The target was an antitoxin Xre/MbcA/ParS toxin-binding domain-containing protein from an unclassified Salinisphaera.

Target sequence: METEARIEDVVELLGLEGGKQQGYSRLWLAHQIAEGLPITAVDRVASIVFEEQKHLFGMIVSDATMKRRRKDKKPLSPENSERVERVARVWTVARDVFGGDDKSRRFMFKPHMLLDGKVPMEVAALNDVGADAVESLLGRLKYGSAA

Starting minibinder, 94 residues: HHDDDERRVEIRFIIIVFEEMLKLLRQALKAAKNGNGGVSKSSLRKVYKKLRRAQQEFIELFADSDDDIQLFAEEAFQELFNLYKALVDIVNSQ

Every structure here, and every gain, loss or tie, was computed rather than measured.

## Variant 1: Valine in place of Ile16

The first mutation shortened the binder's Ile16, which lay in helix 1 against the target's Leu114 and Arg140. The variant came out behind the starting design in the prediction.

Valine kept both partners. Nearby, however, the binder's Arg12 lost its hydrogen bond to the backbone of target Leu141 and its contact with Gly144. That disturbance may have outweighed gains elsewhere, including a salt bridge from binder Lys50 to target Asp116. The starting sequence remained the working design.

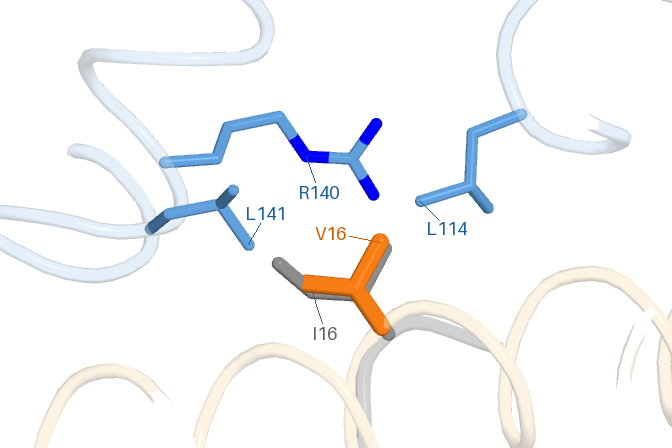
Valine (orange) in place of Ile16 (gray), with the target's Leu114, Arg140 and Leu141 in blue. These views use one predicted model apiece and draw its polar contacts as dashes; only those that persist from model to model count as bonds in the text.

## Variant 2: Tryptophan in place of His2

His2, in the loop at the binder's N-terminus, only grazed the target's Lys103. With tryptophan there, the predicted effect was negative.

The larger ring found no lasting partner. Binder Ile16 reached target Leu141, but binder Arg12 again lost its hydrogen bond to that residue. A bulky hydrophobic group probably offered little without a surface to cover it, and histidine stayed.

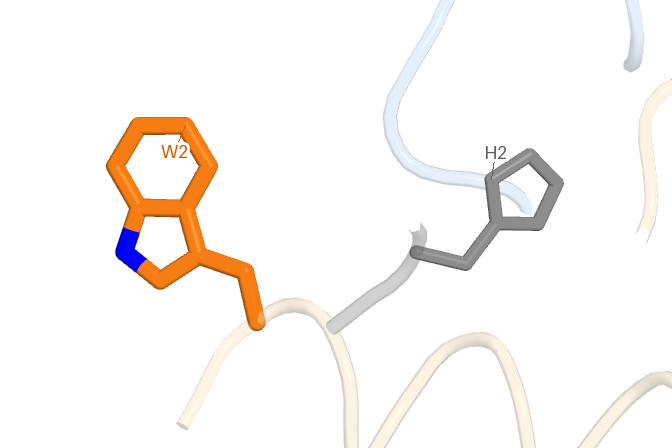
Tryptophan in place of His2, with the earlier binder superimposed on the variant's pose.

## Variant 3: Methionine in place of Phe13

Phe13 in binder helix 1 rested against the target's Leu141. Exchanging its rigid ring for a flexible methionine left the variant behind in the prediction.

Methionine actually reached further across the target, touching Phe98 and Phe107 as well as Leu141, and binder Asp64 gained a salt bridge to target Arg106. Yet the binder's Phe62 came away from Phe98. The original ring may have organized this hydrophobic cluster better than a mobile chain could. Phe13 was retained.

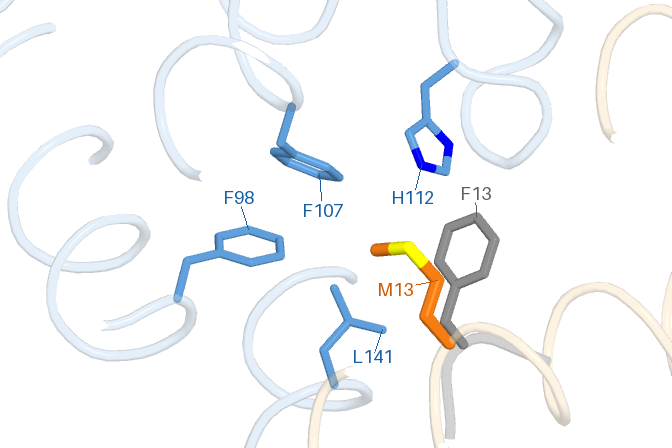
Methionine in place of Phe13, beside the target's Phe98, Phe107, His112 and Leu141.

## Variant 4: Isoleucine in place of Glu10

The binder's Glu10, also in helix 1, made only glancing contact with target Lys103. Isoleucine came out about level with the working design and was not carried forward.

It had no stable contact of its own. Binder Ile16 picked up target Leu137 and Leu141, while binder Val9 and Phe62 lost target Val97 and Phe98, respectively. These shifts may have roughly cancelled.

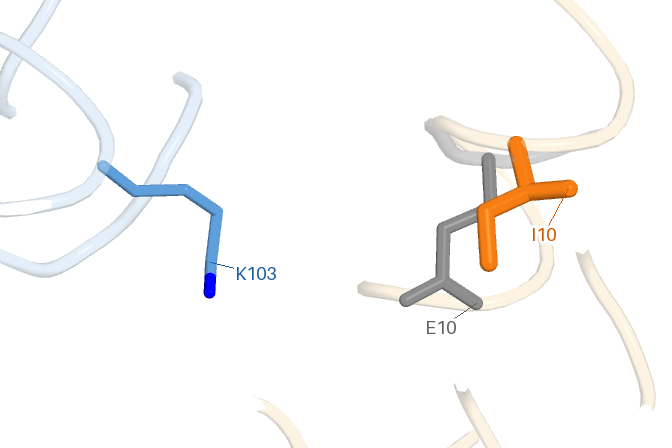
Isoleucine in place of Glu10, near the target's Lys103.

## Variant 5: Asparagine in place of Arg12

From binder helix 1, Arg12 hydrogen-bonded to the target backbone at Leu141 and Lys142 and leaned on Leu141, Tyr143 and Gly144. The predicted effect of asparagine was positive.

Asn12 kept only the packing and backbone hydrogen bond with Leu141, so the contacts alone did not explain the gain. Perhaps a short, neutral amide supplied that bond without the cost of immobilizing and partly dehydrating a long, charged side chain. This variant became the working design.

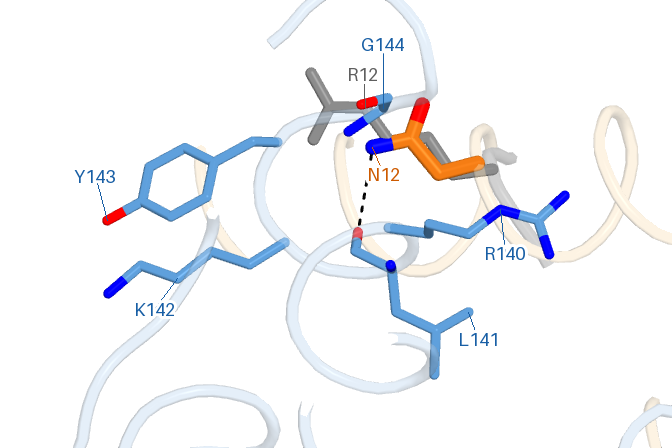
Asparagine in place of Arg12, alongside the target stretch from Arg140 to Gly144.

## Variant 6: Leucine in place of Val17

Val17, in binder helix 1, met Met113 and Leu114 in a target loop. Enlarging it to leucine had an essentially neutral predicted effect.

Leucine touched only Leu114, and the binder's Glu20 also lost Met113, while binder Phe62 gained target Lys103. The extra bulk seemed to be tolerated without improving the fit, and the working design kept valine.

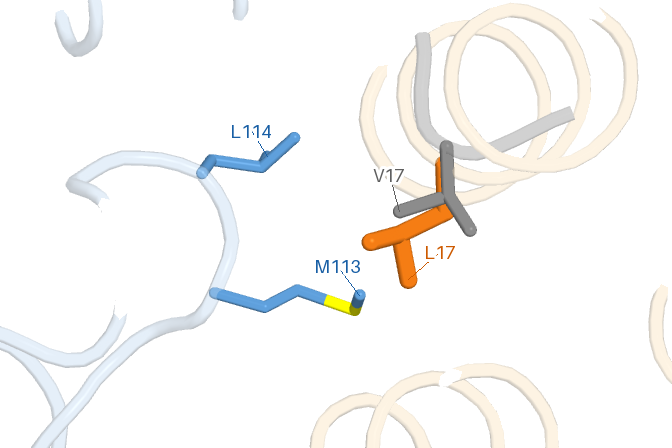
Leucine in place of Val17, with the target's Met113 and Leu114.

## Variant 7: Phenylalanine in place of His2

This mutation returned to the binder's terminal loop, where His2 brushed target Lys103. In the prediction, the variant fell behind the working design.

Like tryptophan, phenylalanine never settled against the target. Binder Glu6 and Arg8 gained polar contacts, but binder Val17 lost target Met113. Both aromatic replacements plausibly added hydrophobic surface with nowhere to bury it. His2 stayed.

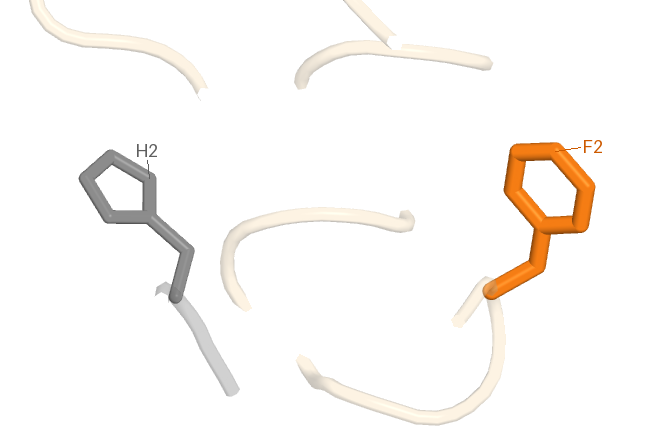
Phenylalanine in place of His2, with the earlier binder overlaid on the variant's pose.

## Variant 8: Lysine in place of Phe13

Here a positive charge replaced the binder ring that lay against target Leu141. The predicted effect was strongly negative, and the mutation was dropped.

No reliable binding arrangement emerged, so new contacts could not be assigned. The likely problem was putting a charge into a hydrophobic patch, where it would have to shed water with little in return.

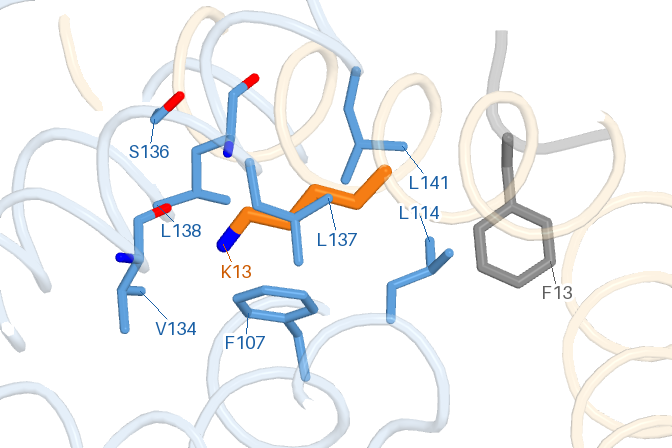
Lysine in place of Phe13, overlaid on the earlier design's pose, among target residues including Phe107, Leu114, Leu137 and Leu141.

## Variant 9: Methionine in place of Phe13, beside Asn12

Methionine again replaced the binder's Phe13 opposite target Leu141, this time in the design carrying Asn12. It came out far behind in the prediction.

Now it touched only Leu141. Binder Glu6 and Glu10 formed salt bridges with target Lys103, but binder Asp64 lost its own, and binder Lys50 and Arg53 let go of target Met113 and Pro111. The ring's shape again seemed to matter beyond simple hydrophobicity, and the larger penalty suggested that a mutation's cost depended on its neighbors. Phenylalanine remained.

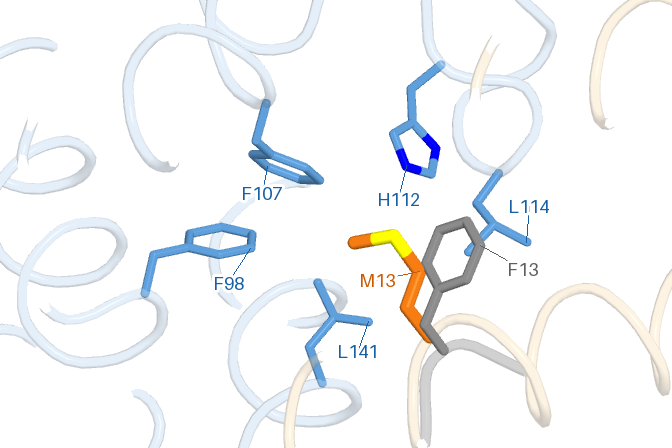
Methionine in place of Phe13, with the target's Phe98, Phe107, His112, Leu114 and Leu141.

## Variant 10: Methionine in place of Phe62

In binder helix 2, Phe62 made an aromatic contact with the target's Phe98. Methionine had a large negative effect in the prediction.

The new side chain merely skimmed target Arg106. Binder Leu61 took up contact with Phe98 and made a backbone hydrogen bond to Arg106, but this apparently could not make up for the paired rings. The working design kept Phe62.

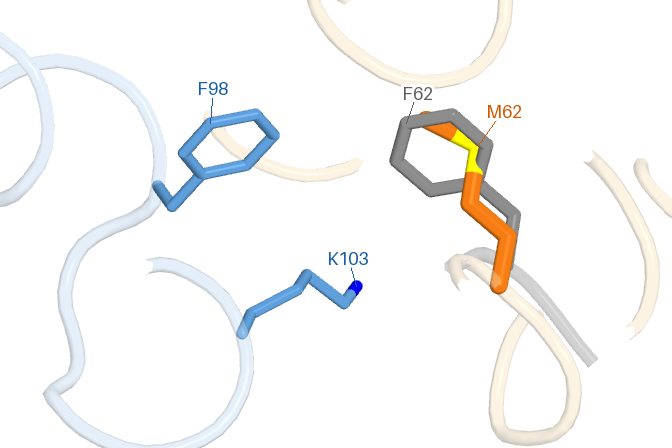
Methionine in place of Phe62, near the target's Phe98 and Lys103.

## Variant 11: Alanine in place of Ile16

In the working design, Ile16 touched the target's Leu114, Arg140 and Leu141. Trimming it to alanine left the prediction about even.

Alanine held on to Leu114 and Arg140, and a new salt bridge from binder Glu19 to Arg140 may have offset the loss of Leu141. Since valine had fallen behind in the earlier Arg12 design, size alone could not explain this position. Isoleucine stayed.

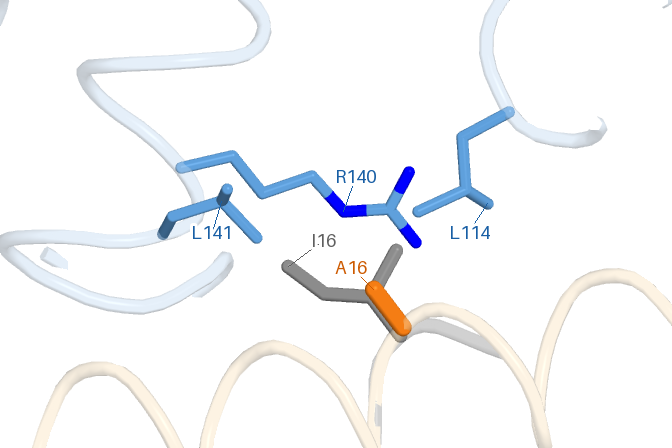
Alanine in place of Ile16, facing the target's Leu114, Arg140 and Leu141.

## Variant 12: Proline in place of Glu60

Glu60, in binder helix 2, lay against target Lys110 and hydrogen-bonded through its backbone to target Arg106. With proline, the variant landed far behind in the prediction and was discarded.

The modelled complex was too uncertain to interpret. Proline lacks the amide hydrogen used in helical hydrogen bonding, so it probably distorted the segment carrying the binder's Leu61 and Phe62.

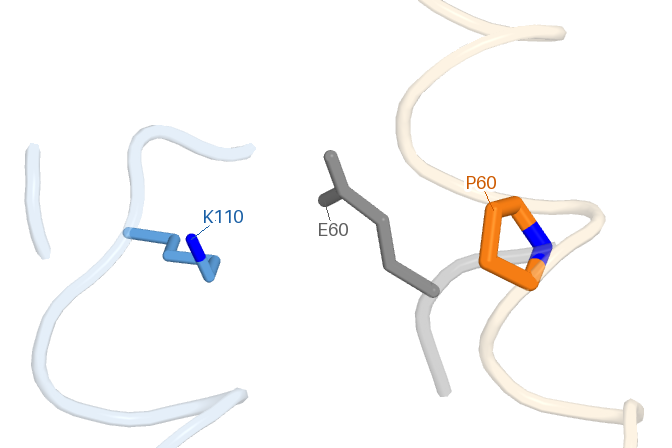
Proline in place of Glu60, superimposed on the earlier design's pose beside the target's Lys110.

## Variant 13: Aspartate in place of Glu57

Glu57, in binder helix 2, nestled against the target's His112 and Met113 and hydrogen-bonded to the Met113 backbone. Aspartate, one methylene shorter, came out ahead in the prediction.

Asp57 kept the hydrogen bond and the His112 contact but no longer packed against Met113. Binder Arg53 now did so, giving up its bond to the target's Pro111 backbone. Binder Lys50 also formed a salt bridge with target Asp116, and binder Phe13 reached target Leu114. The shorter acid may have let the target loop sit more snugly against both helices. Asp57 joined Asn12 in the working design.

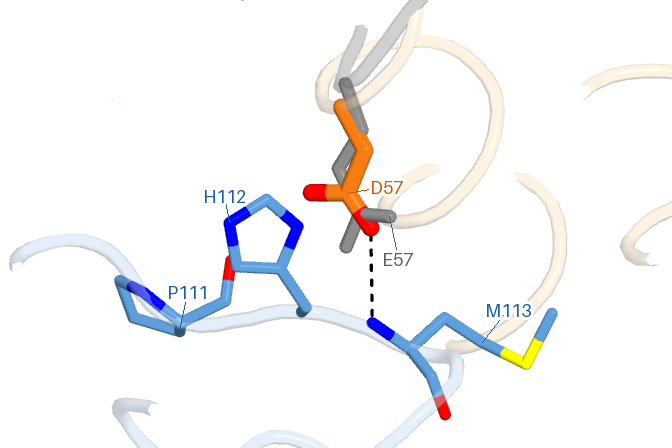
Aspartate in place of Glu57, with the target's Pro111, His112 and Met113.

## Variant 14: Histidine in place of Asp5

Asp5, early in binder helix 1, had no persistent contact with the target. The predicted effect of histidine was roughly neutral.

His5 nevertheless hydrogen-bonded to the target backbone at Asp96 and Val97 and touched Val97 and Lys142. Why these additions did not help was unclear, though bonds at an exposed edge may merely replace bonds to water. The mutation was not kept.

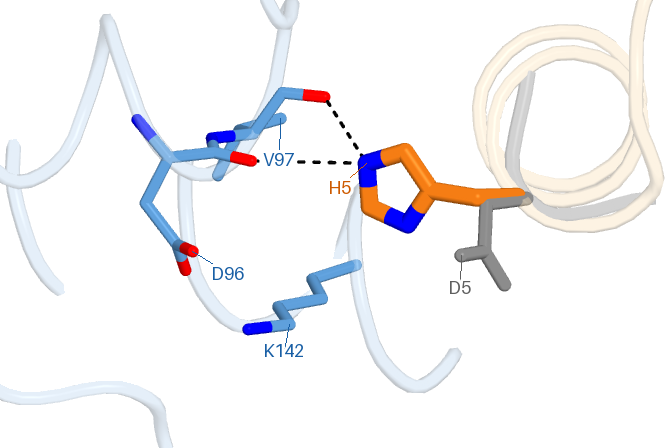
Histidine in place of Asp5, near the target's Asp96, Val97 and Lys142.

## Variant 15: Lysine in place of Glu20

Glu20, in binder helix 1, lay along the target's Met113 and Leu114. Reversing its charge with lysine produced a near tie in the prediction.

Lysine touched the same residues, suggesting that the side chain's hydrocarbon stem mattered more than its charged tip. Glutamate stayed.

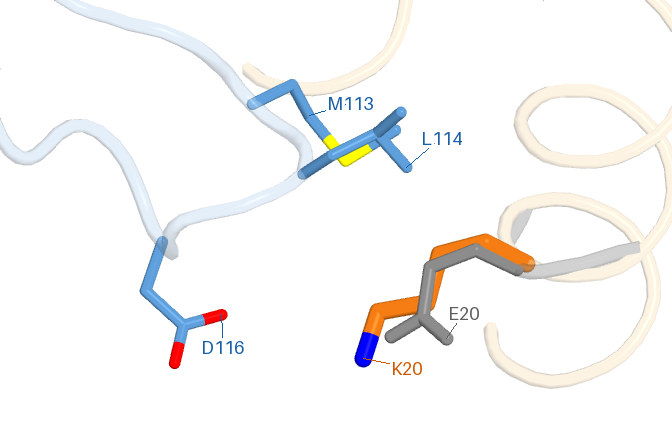
Lysine in place of Glu20, beside the target's Met113, Leu114 and Asp116.

## What this target wanted

The best design combined asparagine in place of Arg12 with aspartate in place of Glu57. It came out far ahead of the start in the prediction, with a confidently modelled interface.

Final sequence: HHDDDERRVEINFIIIVFEEMLKLLRQALKAAKNGNGGVSKSSLRKVYKKLRRAQQDFIELFADSDDDIQLFAEEAFQELFNLYKALVDIVNSQ

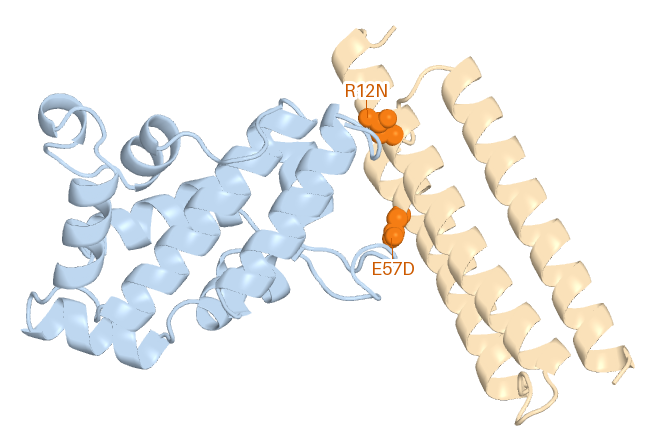
The whole final complex, with the target pale blue, the binder pale orange and the mutated side chains as orange spheres.

The predictions favored a largely hydrophobic face spread over two binder helices. On helix 1, Val9, Phe13, Ile16, Val17 and Met21 covered the target's Val97, Leu141, Leu114 and Met113. On helix 2, Ala54 met target Met113, while Leu61 and Phe62 engaged target Phe107 and Phe98. Phenylalanine was preferred at binder positions 13 and 62, where even methionine fell behind. Positions 17 and 20 were more forgiving, and position 16 gave mixed results.

Around that face, the predictions favored short polar side chains bonded to the target's backbone: Asn12 to Leu141 and Asp57 to Met113. Salt bridges from binder Lys50 and Asp64 to target Asp116 and Lys103 flanked the site, though neither was tested directly.

The changes to avoid were a positive charge at binder position 13, the loss of either interface phenylalanine, proline at position 60 and bulky aromatics at position 2. Overall, the predictions favored keeping the rings and helices intact and tuning the length of polar side chains over simply adding contacts.